# A nanobody against an Asgard ester cyclase

The surface covered by this nanobody was a patch of helix, loop and strand on an ester cyclase from the Asgard group, where hydrophobic side chains lay among acidic and other polar ones. All structures and outcomes here were computed, and no binding was measured.

Target sequence, possibly one domain of the protein: MTNKKYQDLVREMYIAFNNRDWDGWTKYFDDKTIDYVPSLKEPLIGRKIIRENNKEFVKAIPNVKSEMTNIFGQDNWVCAQGIVTVTYVATKKSFRVPVCMIVKFEGDTVREIHEYFDQLSFQT

Starting nanobody: QVQLVESGGGLVQAEGSLRLSCLVSGDVKNSIFMGWYRQAPGKQREFVARILNYGVIDYADSVRGRFTISKDNSKKTLYLQMGSLQPEDTAVYYCRLYGDDDYWGQGTQVTVSS

Computed backbone of the complex, before any changes:
Amino acid sequence: MTNKKYQDLVREMYIAFNNRDWDGWTKYFDDKTIDYVPSLKEPLIGRKIIRENNKEFVKAIPNVKSEMTNIFGQDNWVCAQGIVTVTYVATKKSFRVPVCMIVKFEGDTVREIHEYFDQLSFQT
Amino acid sequence: QVQLVESGGGLVQAEGSLRLSCLVSGDVKNSIFMGWYRQAPGKQREFVARILNYGVIDYADSVRGRFTISKDNSKKTLYLQMGSLQPEDTAVYYCRLYGDDDYWGQGTQVTVSS
């Protein structure tokens, strides 16, 4: 599978996130997929918990939107840069949070996700 | 084998403060959502506060501005700082850890007298 194809799969993930399509977000995950999140001491392991994590996040911040601003890659690695926009309903405060997601593929499967962002940006 | 042990409950006068602690032991892996719930006599257990993995904190409207949830990963401890306590806050307070699995502590009694 070419790196351009891997980049297309990551574009599908961004579209699924904004559509709240968690089956689409995790379409290429399996029970061994690892999600490294800066706010967590231990990574999330497996499609099930990664899907639930996104569901819980959107419950807390229902107006969240993710916009990809750049994508590139090499071999089985893809880097997606973007902006996560958060608007809290109760306070009407809005934040634009720069994020980076690095995805490692094995065949057609997402093996690793590495998330990079300043976790203080999501505090109200 | 995961265990959650709450402490810090007790009797306090209205407008007083208490700090609850929840010590987490065992291998929790994907059970990463941590929170506090409470149950008053004759009522259903209700949500109080939780910490999500991106640093997002969620409070019930009835406690927002009065209670503060926090955690210390090095001590594997979840905290609930309760201020401006009212008699309506009287309940058994439970620590919850969930995700792949769902764990509850045994609860700690908080009683707020007028």

Residues are numbered sequentially along each chain, without an antibody numbering scheme. Each trial was made on, and compared with, the best design so far, called the reference.

## Trial 1: positions 32, 53, 54 and 100

The binder received leucine in place of Ile32, tyrosine in place of Asn53, leucine in place of Tyr54 and glutamate in place of Asp100. Ile32 had rested on the target's Leu40 and Leu44, and Asp100 had grazed its Lys48 and Ile49. Binder Asn53 and Tyr54 had both hydrogen-bonded to target Asn53, with Tyr54 also reaching a largely aromatic cluster around target Phe57.

The modelled interaction weakened. No reliable pose emerged, and no single change could be blamed.

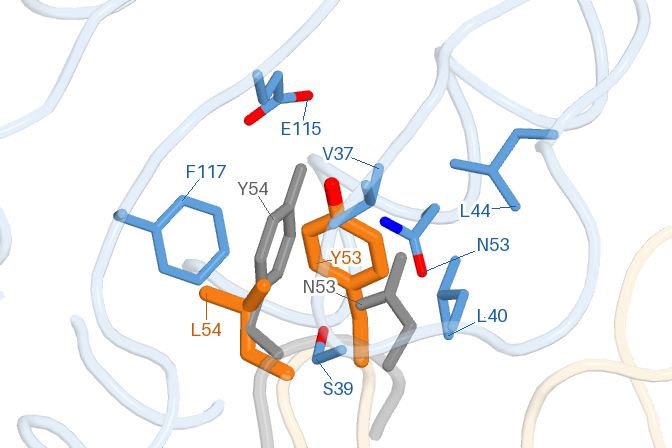
Leucine for Tyr54 and tyrosine for Asn53 (old side chains gray, new orange), with target residues including Leu40, Asn53 and Phe117 in blue. Throughout, dashed lines are the polar contacts of just the one model drawn; some don't hold up in repeat predictions, and the text doesn't count them.

## Trial 2: position 100

CDR3 received serine in place of Asp100, which had only skimmed the target's Lys48 and Ile49. The result was a weaker modelled interaction, without a dependable pose. Such faint contacts did not explain the loss.

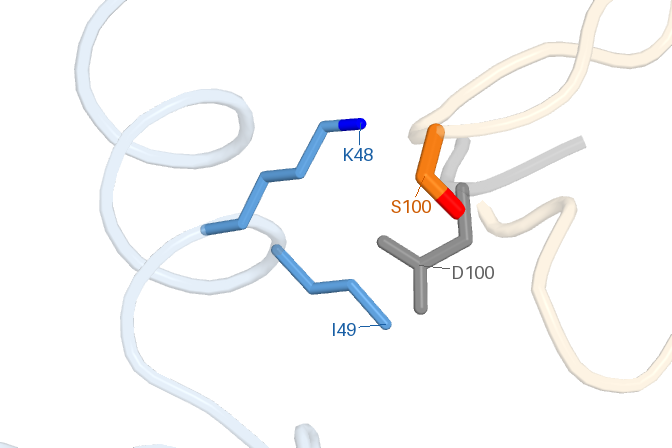
Serine for Asp100, with target Lys48 and Ile49.

## Trial 3: position 32

Leucine in place of Ile32 was tried alone, where CDR1 leaned on the target's Leu40 and Leu44. The modelled interaction got weaker, and the binder could not be placed with confidence. Leucine branches farther from the backbone than isoleucine, so shape may have mattered.

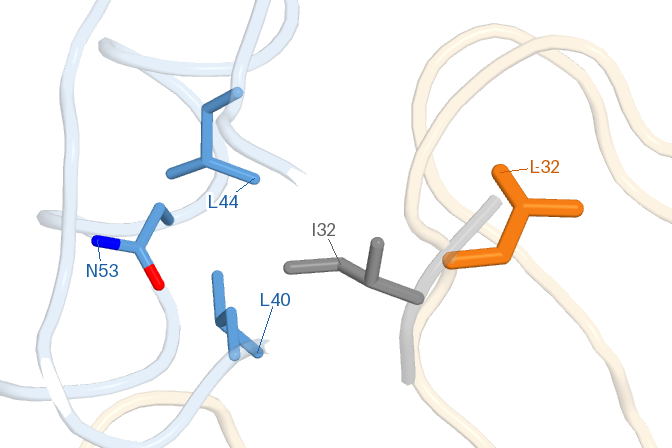
Leucine for Ile32, with target Leu40, Leu44 and Asn53.

## Trial 4: position 53

CDR2 took threonine in place of Asn53, which had touched target Leu40 and hydrogen-bonded to target Asn53. This strengthened the modelled interaction and became the reference. Threonine kept both contacts and added packing against target Asn53, probably because it offers a methyl group as well as a hydroxyl.

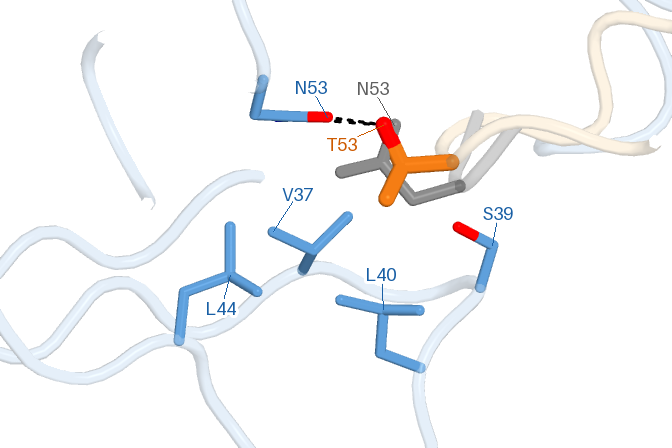
Threonine for Asn53, with target Val37, Leu40 and Asn53.

## Trial 5: position 32

The change was threonine in place of Ile32, whose packing partner was now target Leu44. A stronger modelled interaction followed, and the change was kept.

The binder shifted, setting Thr32 against the target's helical Ile49, Glu52 and Asn53. Binder Leu52 and Asp58 reached target Ala60, and binder Tyr98 reached target Glu52, while binder Phe33 and Tyr54 lost contacts with target Asn53. Threonine branches like isoleucine, and its smaller size may have eased the shift.

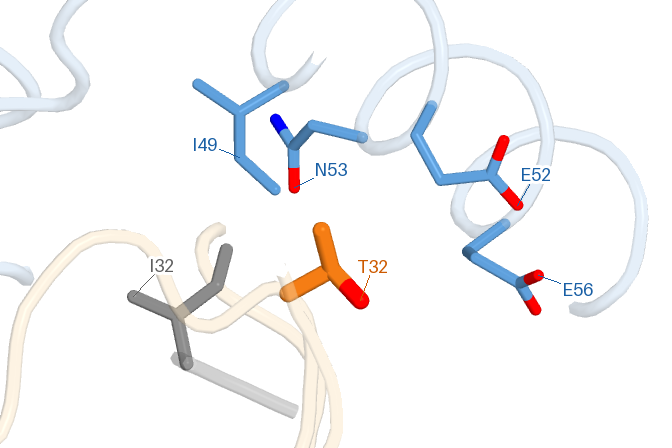
Threonine for Ile32, the old binder laid onto the new pose, with target Ile49, Glu52, Asn53 and Glu56.

## Trial 6: position 31

CDR1 was given glutamine in place of Ser31, which had brushed target Leu44. The modelled interaction stayed about the same, so the reference stood. Glutamine made the same marginal contact, suggesting that this side chain contributed little.

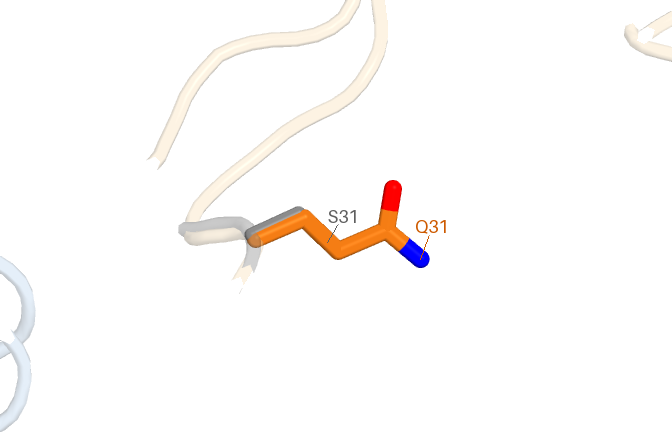
Glutamine for Ser31, with no target residue near enough to draw.

## Trial 7: position 53

This trial put tyrosine in place of Thr53, which had touched target Leu40 and hydrogen-bonded to target Ser39 and Asn53. The modelled interaction became much weaker.

The ring reached target Val37, but the hydrogen bond to target Asn53 disappeared. Binder Thr32 and Tyr98 also came off target Glu52, and binder Asp58 off target Ala60. With these neighbours, the larger side chain apparently unsettled contacts along the helix.

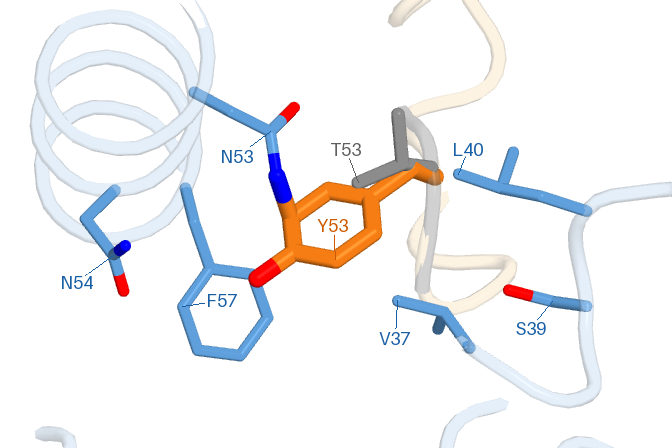
Tyrosine for Thr53, with target Val37, Ser39, Leu40 and Asn53.

## Trial 8: position 99

CDR3 received serine in place of Gly99, which had scarcely met target Ile49. The modelled interaction was essentially unchanged, and the reference stayed. Serine remained peripheral, while binder Tyr98 moved from target Glu52 to Glu56 and binder Thr32 left Glu52, seemingly an even trade.

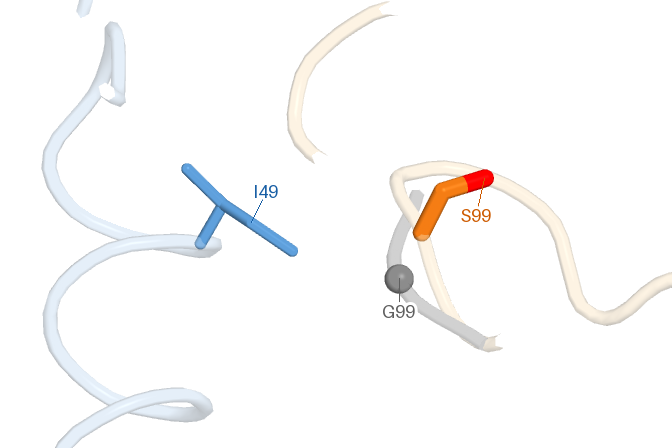
Serine for Gly99, with target Ile49.

## Trial 9: position 30

CDR1 took isoleucine in place of Asn30, which had hydrogen-bonded to the backbone of target Ile45 and lain against target Ile49. The modelled interaction weakened sharply, leaving no trustworthy pose. Isoleucine's side chain cannot form that bond, which was probably an anchor.

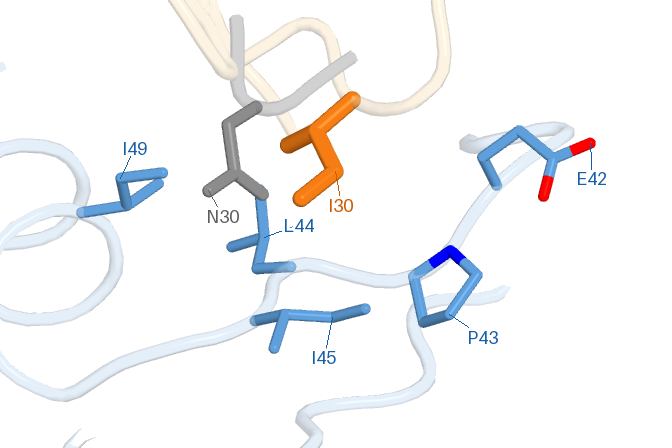
Isoleucine for Asn30, with target Leu44, Ile45 and Ile49.

## Trial 10: position 30

Threonine in place of Asn30 put a hydroxyl where the amide had met the target's Ile45 backbone and Ile49. The modelled interaction was far weaker, again with no settled pose. Polarity alone seemed insufficient, and the bond likely needed asparagine's reach and geometry.

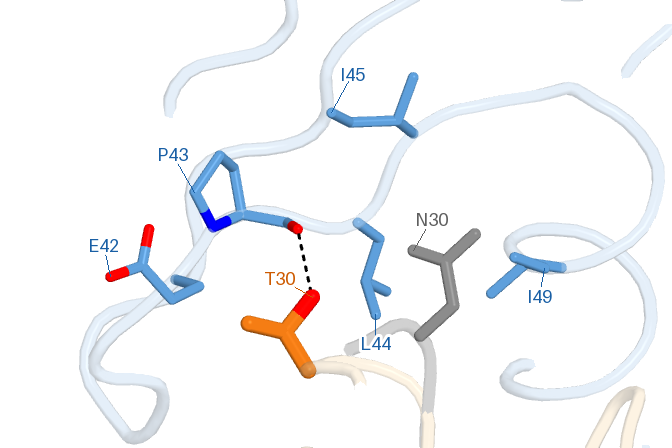
Threonine for Asn30, with target Leu44, Ile45 and Ile49.

## Trial 11: positions 50 and 55

CDR2 received lysine in place of Arg50 and asparagine in place of Gly55. Arg50 had formed a salt bridge with target Glu56, and Gly55 had grazed the target's Ser39, Phe122 and Gln123.

The modelled interaction grew stronger, and both changes were carried forward. Lys50 preserved the salt bridge and Asn55 hydrogen-bonded to target Gln119, although binder Asp58 left target Ala60. The new bond may have helped, but the two changes were not separated.

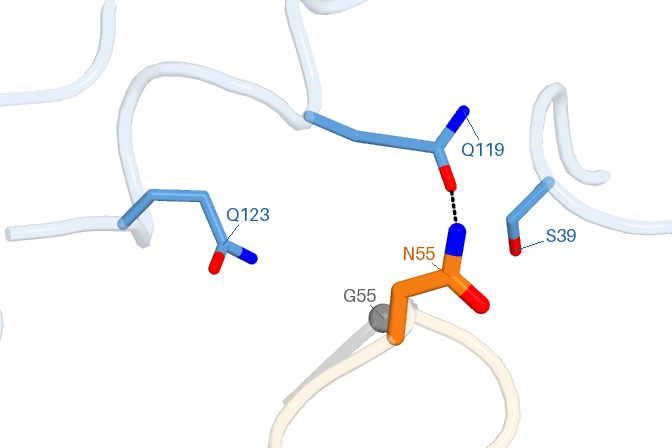
Asparagine for Gly55, with target Ser39, Gln119 and Gln123.

## Trial 12: position 99

The binder was given valine in place of Gly99, at the fringe of target Ile49. This greatly weakened the modelled interaction. Valine gained no real contact, while binder Thr32 and Tyr98 lost their contacts with target Glu52 and binder Leu52 left target Ala60. Since serine had been tolerated, branched bulk may have distorted CDR3.

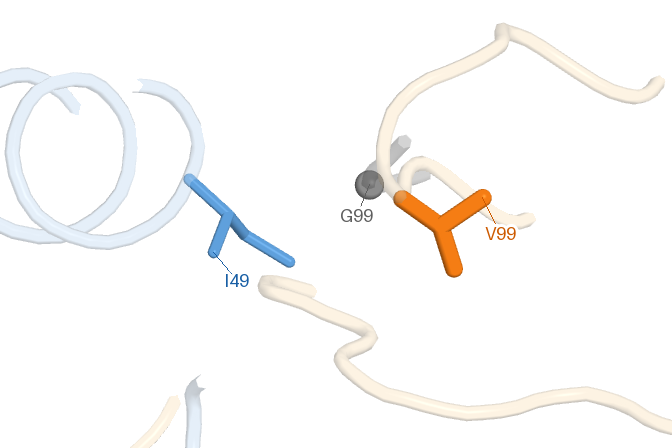
Valine for Gly99, with target Ile49.

## Trial 13: positions 31, 32, 53 and 99

This trial combined glutamine in place of Ser31, isoleucine in place of Thr32, tyrosine in place of Thr53 and serine in place of Gly99. Ser31 and Gly99 had been marginal. Thr32 had rested on the target's Ile49, Glu52 and Asn53, and Thr53 had engaged its Ser39, Leu40 and Asn53.

Together they made the modelled interaction stronger and formed the new reference. Ile32 kept threonine's partners and added target Glu56. Tyr53 lay against the target's Val37, Leu40, Leu44 and Asn53 and hydrogen-bonded to its Glu42 backbone. Binder Asp58 regained target Ala60, while binder Tyr98 stopped packing against target Glu52. Given trial 7, tyrosine's fit evidently depended on the surrounding residues, though no one change could take the credit.

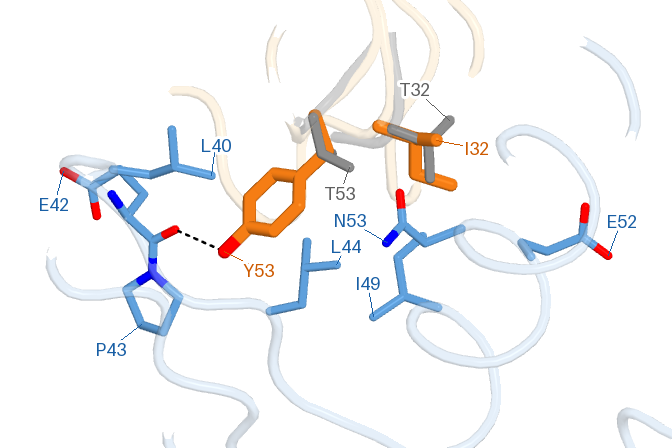
Tyrosine for Thr53 and isoleucine for Thr32, with target Leu40, Glu42, Leu44, Ile49 and Asn53.

## Trial 14: position 54

CDR2 took leucine in place of Tyr54, which had nestled among the target's Val37, Leu40, Phe57, Glu115 and Phe117 and hydrogen-bonded to Glu115. The modelled interaction was much weaker.

Leucine touched target Phe57, Phe117 and Phe122 but lost Val37, Leu40 and Glu115. Binder Tyr53 lost target Glu42 and Leu44, and binder Lys76 came near the like-charged target Lys41. The site probably needed both tyrosine's long ring and its hydroxyl.

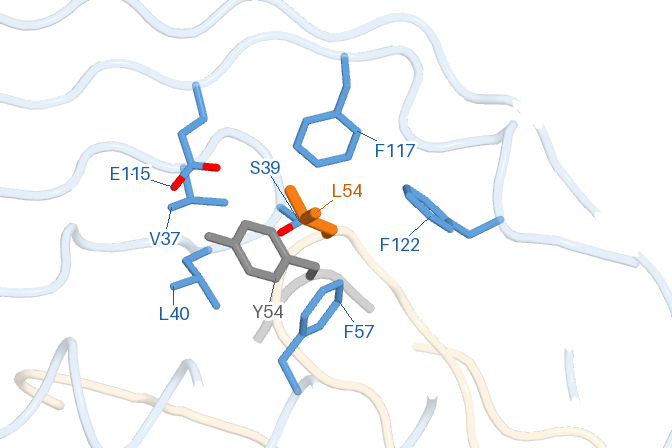
Leucine for Tyr54, with target Val37, Phe57, Glu115, Phe117 and Phe122.

## Trial 15: positions 53 and 55

The changes were asparagine in place of Tyr53 and glycine in place of Asn55. Tyr53 had spanned the target's Val37, Leu40, Glu42, Leu44 and Asn53, while Asn55 now only brushed its Leu40 and Gln119.

A weaker modelled interaction resulted. The new asparagine touched just target Leu40 and Asn53, glycine grazed target Phe122, and binder Ile32 left target Ile49. New contacts from CDR3 apparently did not compensate, and either change could have contributed.

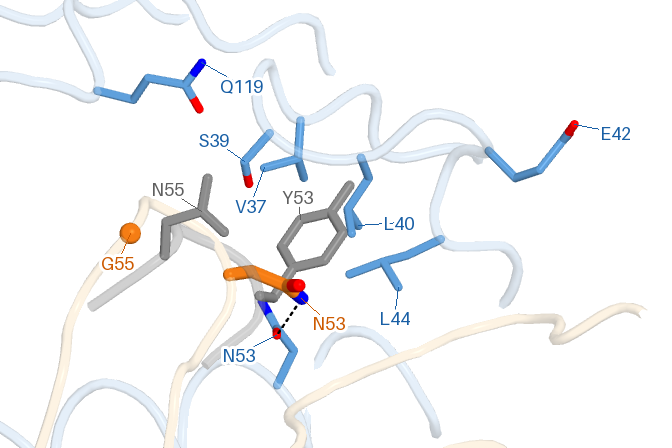
Asparagine for Tyr53 and glycine for Asn55, with target Leu40, Glu42, Leu44, Asn53 and Gln119.

## Trial 16: position 55

CDR2 received serine in place of Asn55, which had lightly touched target Leu40 and Gln119. The modelled interaction weakened greatly. Serine was also marginal, but binder Leu52 moved from target Ala60 to Phe57, and binder Tyr54 lost packing against target Glu115. Asparagine and glycine both adopt turn conformations that serine favors less, so loop shape may have been responsible.

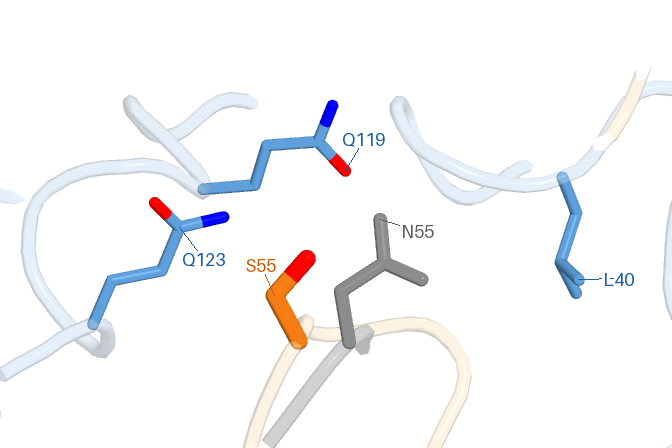
Serine for Asn55, with target Leu40, Gln119 and Gln123.

## Trial 17: position 56

The change was isoleucine in place of Val56, which had sat against the target's Phe57, Ile61 and Phe122. The modelled interaction got much weaker. Isoleucine had the same partners, so the contacts did not explain this, though the extra carbon may have crowded a snug site.

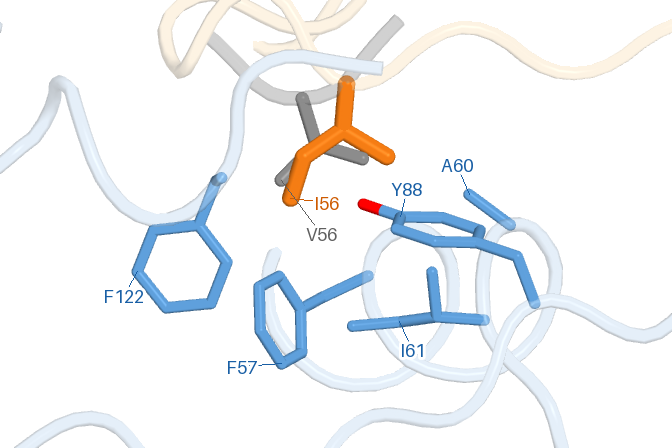
Isoleucine for Val56, with target Phe57, Ile61 and Phe122.

## What this target wants from a binder

The design from trial 13 was the overall best, with a confidently predicted pose and a far stronger modelled interaction than the start. It differed from the start by Gln31, Lys50, Tyr53, Asn55 and Ser99.

Final nanobody: QVQLVESGGGLVQAEGSLRLSCLVSGDVKNQIFMGWYRQAPGKQREFVAKILYYNVIDYADSVRGRFTISKDNSKKTLYLQMGSLQPEDTAVYYCRLYSDDDYWGQGTQVTVSS

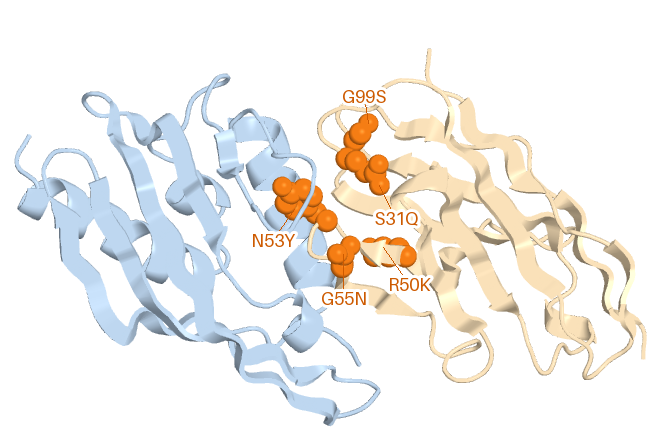
The final complex, target pale blue and binder pale orange, with side chains that differ from the start as orange spheres.

The predictions favored an interface carried mainly by CDR2. Binder Tyr54 supplied a ring for the target's Phe57 and Phe117 and a hydroxyl for its Glu115, while binder Val56 fitted against target Phe57, Ile61 and Phe122. Either lysine or arginine at binder position 50 paired with target Glu56. Position 53 suited threonine, or tyrosine against target Leu40 and Leu44 when accompanied by the other changes of the final design.

In CDR1, the predictions favored Asn30 for the target's Ile45 backbone, and isoleucine or threonine at position 32 against the helix bearing target Ile49. They also favored keeping binder Asn55 and Asp100, and glycine or serine at position 99, despite little direct contact. The substitutions they disfavored included isoleucine or threonine at 30, leucine at 32 or 54, serine at 55 or 100, isoleucine at 56 and valine at 99.